Minibinder designs against a CENP-V/GFA domain protein

The starting design is a 65-residue helical minibinder that lays its second and third helices, and the loop between them, across the strands and neighboring loops of its target, a CENP-V/GFA domain-containing protein from Alphaproteobacteria.

Target sequence: MSKAKTRHTGGCGCGAIRYRIDEAPLSSGICHCQTCRKVASAPTLPFVTFPVRTLVYEQGAPRAFASSKGVVRTFCGSCGSPLGYQNDADPGLIDIMTVSLDEPDEYHPTFHVWTSEKVSWDVICDNLPAHPKSRP

Starting design: GRREARRAARRALRKARRLRREGKITEQRFRSAREQLRNLLAVPGVRASIVDSVFLALEYPDRQN

The predicted pose of the binder on its target:
Amino acid sequence: MSKAKTRHTGGCGCGAIRYRIDEAPLSSGICHCQTCRKVASAPTLPFVTFPVRTLVYEQGAPRAFASSKGVVRTFCGSCGSPLGYQNDADPGLIDIMTVSLDEPDEYHPTFHVWTSEKVSWDVICDNLPAHPKSRP
Amino acid sequence: GRREARRAARRALRKARRLRREGKITEQRFRSAREQLRNLLAVPGVRASIVDSVFLALEYPDRQN
Repeated sequence: MSKAKTRHTGGCGCGAIRYRIDEAPLSSGICHCQTCRKVASAPTLPFVTFPVRTLVYEQGAPRAFASSKGVVRTFCGSCGSPLGYQNDADPGLIDIMTVSLDEPDEYHPTFHVWTSEKVSWDVICDNLPAHPKSRP
Repeated sequence: GRREARRAARRALRKARRLRREGKITEQRFRSAREQLRNLLAVPGVRASIVDSVFLALEYPDRQN
């Protein structure tokens, strides 16, 4: 039997940026912090953590900005789609915005972070662990 | 600082040029990596460890030897 290699692909809303990742995700979560909410203009920002070493931009390249000390966020310069988050405290990791992946249903979140900053009308109805700040 | 980030970018670009010359990455992937490095270096205070992520990704070329 052949061994199927799982490849993860995605991009921005306008198609200018395409990426691939050839390694299994390390975790999947939902962030409720204020910065994520403003960056996404949405009540939450779901993310999937991958080893950064296999992230390849096959078409286009994202723009970047520093959202805080040691943190870089990437986005499509043409359409604004947020795509990634890197923190220099975890230099081998990248958080990819879950809904920029081509098949987001494959990436079920298993926890919430920064629920202390959640907007009140966005009710959590799942039984997942919910951390007031970052995960321990 | 900025000097270390620039050195990290030059190292990644040298590797990308070599891989392109060897046919191990596509021209489109090379152009994307170069643009990625340019965009990262435009971020004030960017750390070399974040720029080095481009070098690490080049350890996984489109074709192996």

Helix 2 follows the target from Val56 to Arg63. In the loop, the binder's Val43 rests on target Ala64, Phe65 and Ala66, and its Arg47 forms a salt bridge with target Asp88. Helix 3 reaches from target Val72 and Gln86 across to Val52, Arg53 and Thr54.

Every structure and outcome here comes from prediction, and none from measurement. Each design is built on and compared with the incumbent, the best design up to that point.

The first design has asparagine in place of Gln28, which lies against target Glu58 and Gln59, and leucine in place of Gln36, which lies against target Tyr57. Computed binding goes up sharply, and this becomes the incumbent. Asn28 only grazes Glu58, while Leu36 covers both Tyr57 and Pro62 of the target. A nonpolar side chain plausibly suits those rings, though neither substitution is tested alone.

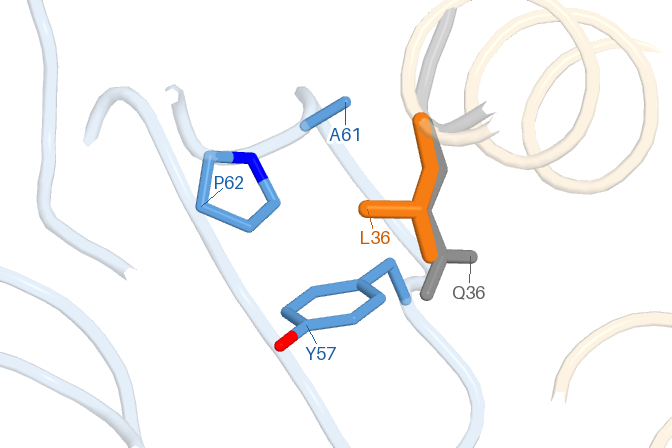
Leucine in place of Gln36 by target Tyr57, Ala61 and Pro62, with the old side chain gray, the new one orange and target residues blue. In every panel, a dashed line is a polar contact in that particular model; a bond that most other predictions lack is treated as absent in the text.

Next come glutamate in place of Ser32, which touches target Tyr57 and hydrogen-bonds to the Gly60 backbone, and threonine in place of Ala57, which brushes target Arg53 and Leu55. Computed binding goes down. Glu32 keeps the hydrogen bond and also reaches target Gln59, and Thr57 rests on Arg53. The contacts do not explain the loss.

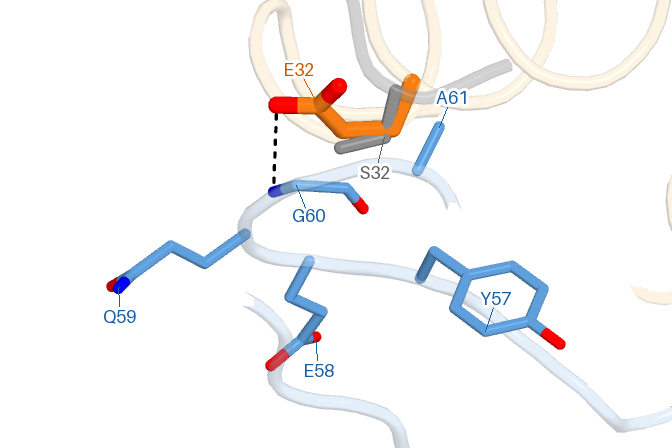
Glutamate in place of Ser32, with target Tyr57 through Ala61.

Aspartate in place of Ser49, which skims target Asp88 and Pro91, is paired with phenylalanine in place of Tyr60, which leans on target Arg53. The pair lowers computed binding. Phe60 still meets Arg53, but Asp49 brings a negative charge close to Asp88, and the binder's Ile50 loses touch with that residue. Repulsion is a likely contributor.

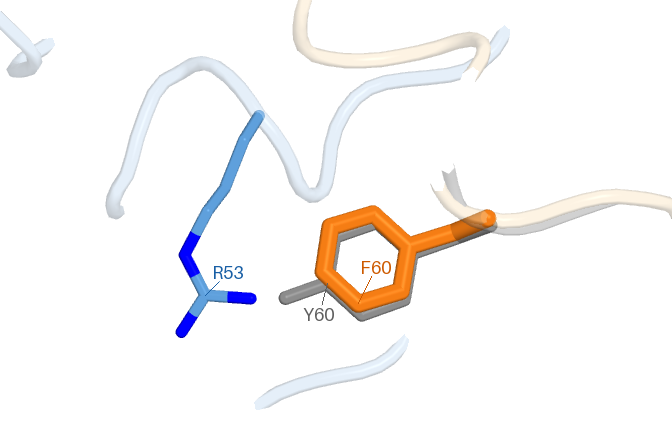
Phenylalanine in place of Tyr60, beside target Arg53.

A single substitution follows, asparagine in place of Ile50, which nestles among target Val72, Gln86 and Asp88. Computed binding falls. Asn50 retains only Val72, and the binder's Arg47 no longer lies against Asp88, although its Ser49 gains a hydrogen bond there. A polar amide seems a poor replacement for a branched hydrocarbon in this spot.

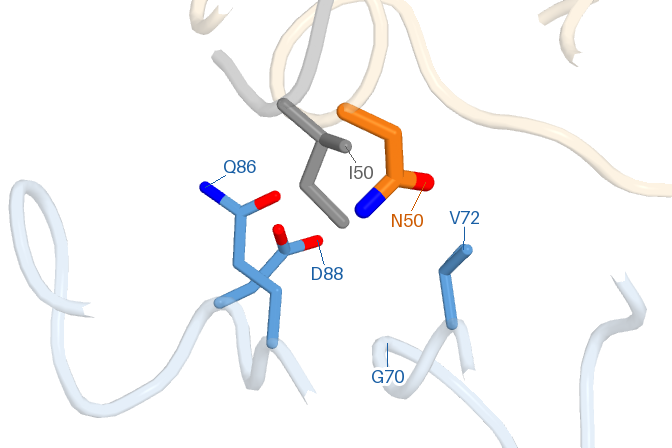
Asparagine in place of Ile50, with target Gly70, Val72, Gln86 and Asp88.

Another design puts histidine in place of Ser32, by target Tyr57 and Gly60, and tyrosine in place of Ile50, by target Val72, Gln86 and Asp88. Computed binding drops steeply. The binder's position is too uncertain for new contacts to be read. Both side chains are bulkier than before, so either may crowd the interface.

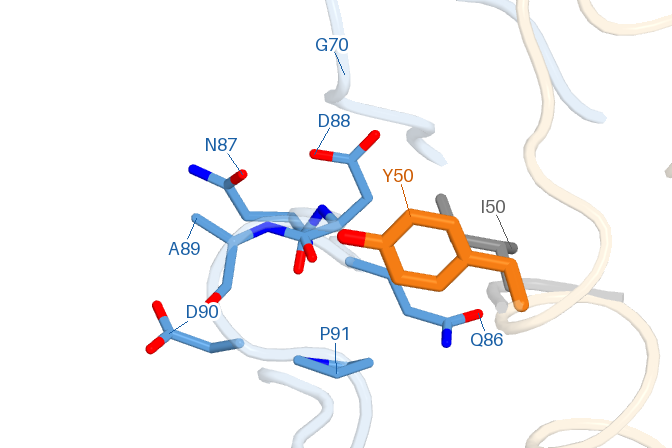
Tyrosine in place of Ile50, overlaid on the earlier pose, with target Gly70 and Gln86 through Pro91.

On helix 2, alanine goes in place of Leu36, which covers target Tyr57 and Pro62, and threonine in place of Asn39, which hydrogen-bonds to the Pro62 backbone and touches target Arg63. The result is a large fall in computed binding, with no reliable placement of the binder. Shortening both side chains probably removes nonpolar cover and a backbone anchor together.

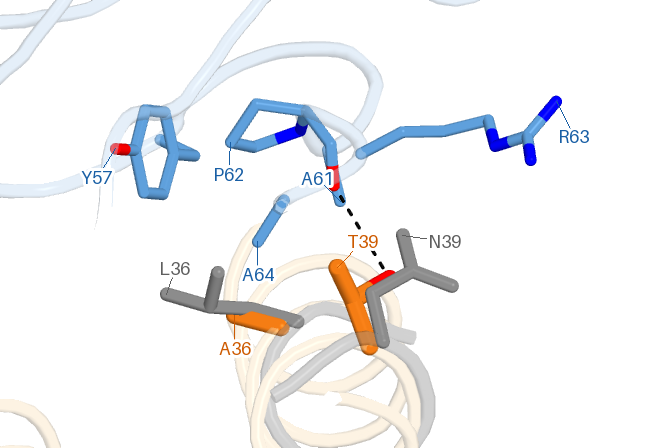
Alanine in place of Leu36 and threonine in place of Asn39, with target Tyr57 and Ala61 through Ala64.

Glutamine in place of Arg29 changes a residue that lies on target Val56, close to the positive charge of target Arg20. Computed binding goes up, and the substitution is carried forward. Gln29 keeps Val56 and hydrogen-bonds to target Glu58. On helix 3, the binder's Ser53 gains a hydrogen bond to target Gln86, and its Ala57 settles against target Arg53 as Leu56 eases away. The gain likely comes from trading a repulsion for a polar partner.

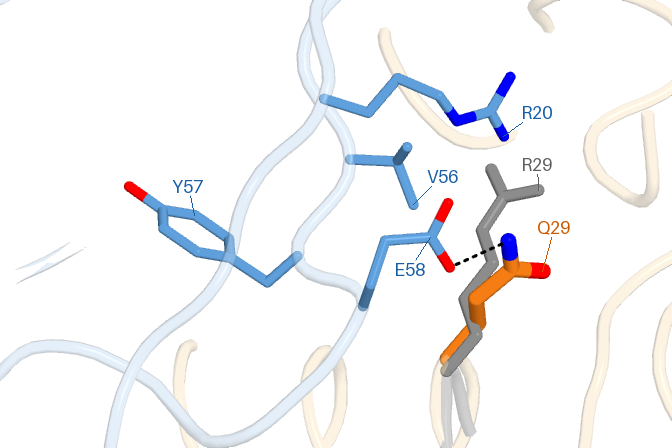
Glutamine in place of Arg29, with target Arg20, Val56, Tyr57 and Glu58.

The next design has lysine in place of Ser49, at the fringe of target Asp88 and Pro91, and asparagine in place of Ala57, against target Arg53. Computed binding goes down a long way. Lys49 lies on Pro91 without forming a salt bridge to Asp88, Asn57 stays against Arg53, and the binder's Tyr60 loses its hydrogen bond and contact with target Glu23. These changes do not clearly account for so large a drop.

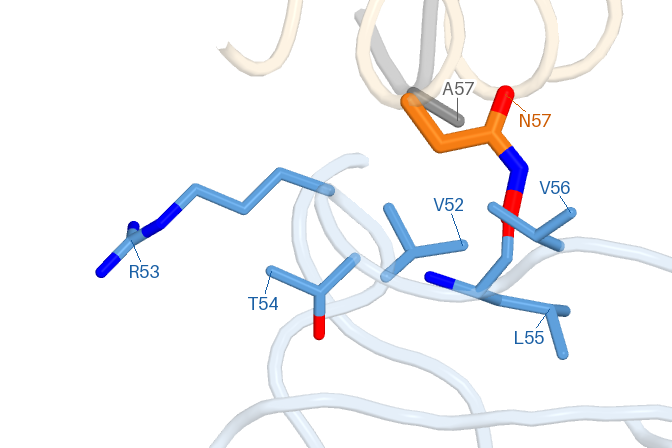
Asparagine in place of Ala57, with target Val52 through Val56.

Histidine in place of Ser49, again near target Asp88 and Pro91, comes with aspartate in place of Tyr60, which spans target Asp22, Glu23, Arg53 and Thr54 and hydrogen-bonds to Glu23. Computed binding declines. His49 touches both neighbors and hydrogen-bonds to Asp88, but Asp60 finds no lasting partner, and the binder's Ile50, Ser53 and Ala57 also lose contacts. A short acid is probably ill suited to an edge that already carries acidic residues.

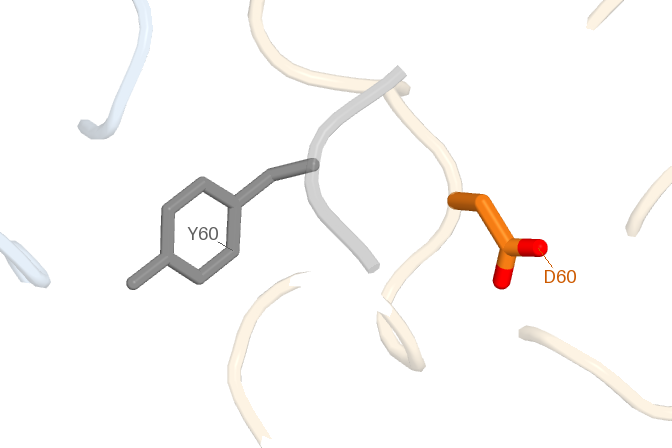
Aspartate in place of Tyr60, with the old binder overlaid on the new pose and no target residue near enough to draw.

Valine in place of Arg47, the salt-bridge partner of target Asp88, is combined with alanine in place of Ile50, which touches target Val72, Gln86 and Asp88. Here computed binding goes down. Val47 reaches target Gly70, Val72 and Asp88, while Ala50 keeps only Val72. The added nonpolar contact apparently cannot make up for the lost charge pair and smaller side chain.

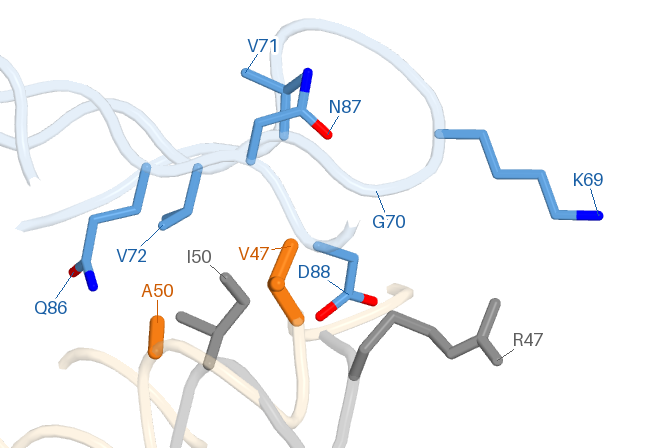
Valine in place of Arg47 and alanine in place of Ile50, with target Lys69 through Val72 and Gln86 through Asp88.

Asparagine in place of Ile50, by target Val72, Gln86 and Asp88, returns alongside isoleucine in place of the binder's Arg63. That arginine forms a salt bridge with target Asp22, hydrogen-bonds to the backbone of target Arg53 and Thr54, and touches Val56. Computed binding sinks heavily. Asn50 again holds only Val72, and Ile63 merely rests on Arg53. Asn50 alone cost less on an earlier incumbent, suggesting that losing the arginine's polar contacts adds to the damage.

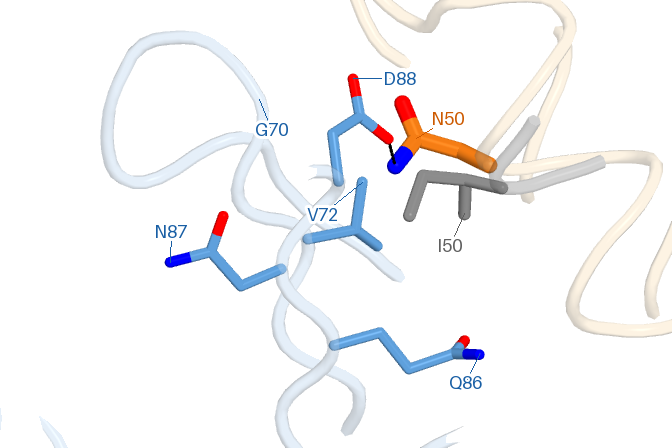
Asparagine in place of Ile50, with target Gly70, Val72 and Gln86 through Asp88.

Tyrosine then goes in place of Asn39, which touches target Arg63 and bonds to the Pro62 backbone, and glutamate in place of Leu56, which grazes target Arg53. Computed binding is far lower, and the prediction settles on no dependable arrangement. A large ring may be unable to reproduce the asparagine's backbone bond, though Glu56 could share the blame.

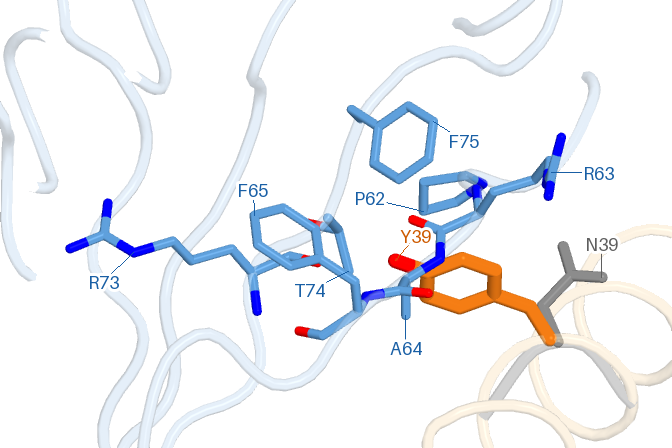
Tyrosine in place of Asn39, overlaid on the earlier pose, with target Pro62 through Phe65 and Arg73 through Phe75.

Alanine in place of Asn28, which brushes target Glu58, accompanies glutamate in place of the binder's Arg63, which engages target Asp22, Arg53, Thr54 and Val56. Computed binding goes down sharply. Ala28 still brushes Glu58, but Glu63 has no stable contact, and the binder's Ala57 and Tyr60 lose target Arg53 and Glu23, respectively. Reversing the charge opposite Asp22 is the likelier cause.

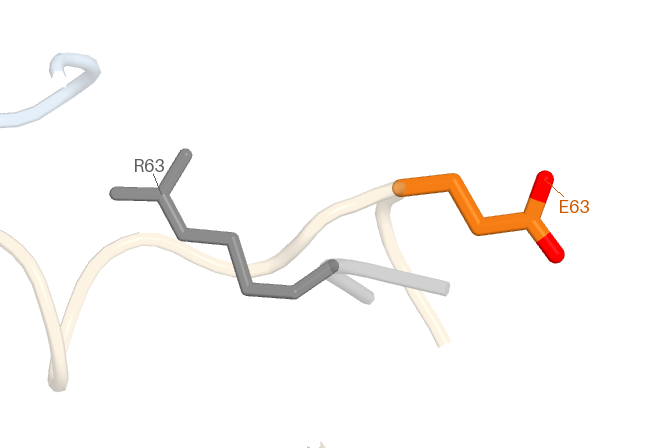
Glutamate in place of the binder's Arg63, with the old binder overlaid on the new pose and no target residue within drawing range.

Asparagine in place of Ala57, against target Arg53, is now paired with leucine in place of Pro61, which has no consistent target contact. Computed binding rises, making this the incumbent. Asn57 hydrogen-bonds to the backbone of target Arg53 and Leu55, and Leu61 lies on target Val56, although the binder's Tyr60 gives up target Glu23. Asn57 made no such bonds in the design with Lys49, so context seems to matter. Removing proline may let helix 3 seat the amide better.

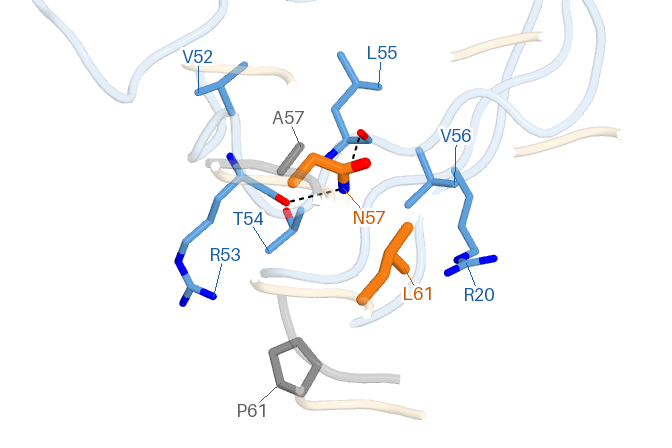
Asparagine in place of Ala57 and leucine in place of Pro61, with target Arg20 and Val52 through Val56.

Valine in place of Glu35, which rests on target Ala61, comes with methionine in place of Tyr60, which now hydrogen-bonds to target Asp22 and touches Arg53 and Thr54. Computed binding decreases. Val35 keeps Ala61 and Met60 keeps Arg53 and Thr54, but Asp22 is lost. The missing tyrosine hydroxyl is a plausible reason.

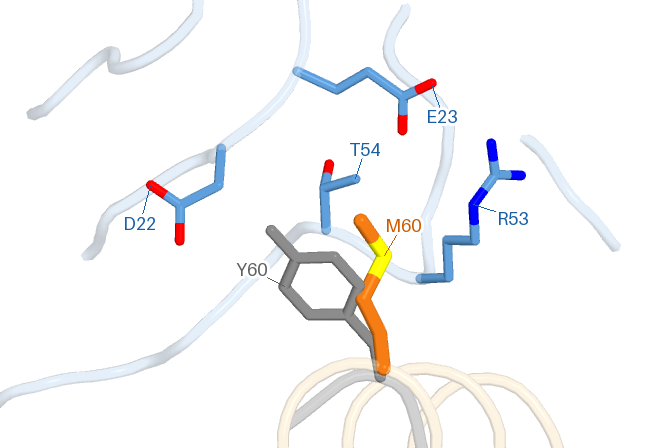
Methionine in place of Tyr60, with target Asp22, Glu23, Arg53 and Thr54.

Arginine in place of Glu35, on target Ala61, is tried with alanine in place of Ile50, among target Val72, Gln86 and Asp88. Together they bring computed binding down. Arg35 preserves the Ala61 contact, whereas Ala50 hardly reaches Val72. The binder's Ser49 gains a hydrogen bond to Asp88, which appears not to compensate for the vacated space.

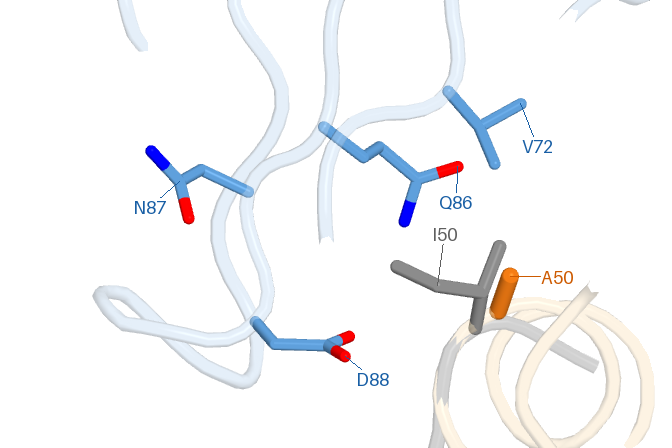
Alanine in place of Ile50, with target Val72 and Gln86 through Asp88.

A further design has alanine in place of Leu40, which lightly touches target Ala64 and Val72, and tyrosine in place of Ser49, which skims target Asp88. Computed binding falls a great deal. Ala40 leaves the interface, and Tyr49 presses on Asp88 while the binder's Arg47 and Ile50 stop lying against it. The ring may displace them, or Leu40 may have supported the binder's own fold.

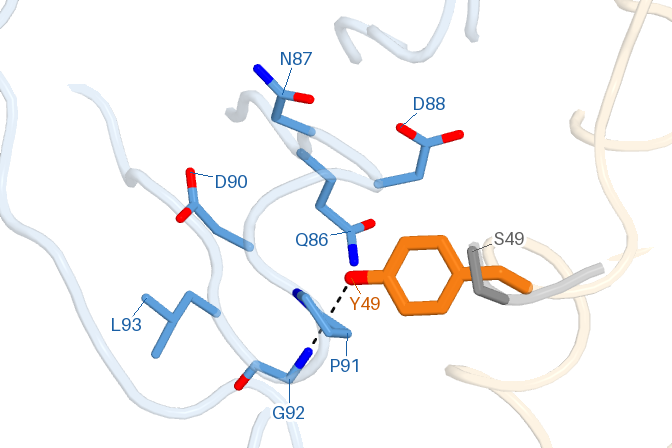
Tyrosine in place of Ser49, with target Gln86 through Asp88 and Asp90 through Leu93.

Tyrosine in place of Phe55, which makes no sustained target contact, is combined with isoleucine in place of Leu56, which grazes target Arg53. Computed binding goes up, and both substitutions stay. Tyr55 remains off the interface, while Ile56 sits more firmly against Arg53. The binder's Asn57 adds a hydrogen bond to the target's Val52 backbone, and its Tyr60 reaches target Val56. A closer fit of helix 3 is the likely reason, with the credit undivided between the substitutions.

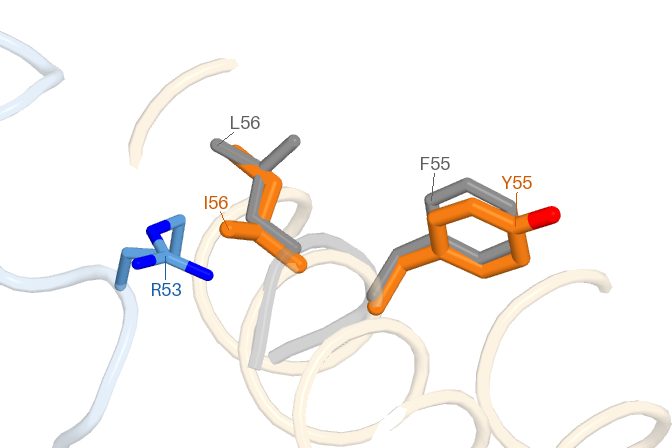
Tyrosine in place of Phe55 and isoleucine in place of Leu56, with target Arg53.

That design is the best overall, with computed binding far above the start and a confidently predicted interface. It carries the substitutions Asn28, Gln29, Leu36, Tyr55, Ile56, Asn57 and Leu61.

Final design: GRREARRAARRALRKARRLRREGKITENQFRSARELLRNLLAVPGVRASIVDSVYINLEYLDRQN

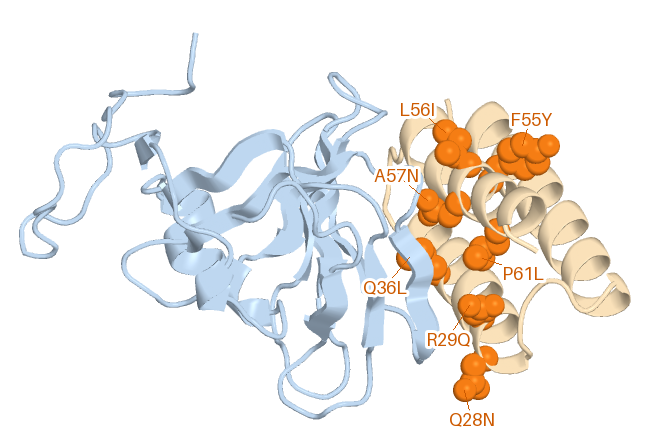
The final complex, with the target pale blue, the binder pale orange and side chains that differ from the start as orange spheres.

Along helix 2, the predictions favor a neutral amide at binder position 29 beside target Glu58, a small serine at 32 by the target's Gly60 backbone, leucine at 36 over target Tyr57 and Pro62, and asparagine at 39 bonded to the Pro62 backbone. Around target Asp88 they favor the binder's Arg47 as the charge partner, a small residue at 49, and isoleucine at 50 reaching target Val72 and Gln86. The binder's Val43 covers target Ala64 through Ala66 but is never varied.

Farther along helix 3, they favor isoleucine at 56 against target Arg53, asparagine at 57 bonding to the target backbone together with leucine at 61 on target Val56, and tyrosine at 60 toward target Asp22. Arginine at binder position 63 fares better than the designs replacing it, though in the final model it sits near the like charge of target Arg53 without its earlier salt bridge.

The predictions argue against a positive charge facing target Arg20, acids facing target Asp22 or Asp88, bulk at binder positions 32, 39 and 49, and a small, polar or aromatic residue at 50. Only the Gln29 and Asn50 substitutions are tested alone, so the other preferences are inferred from pairs.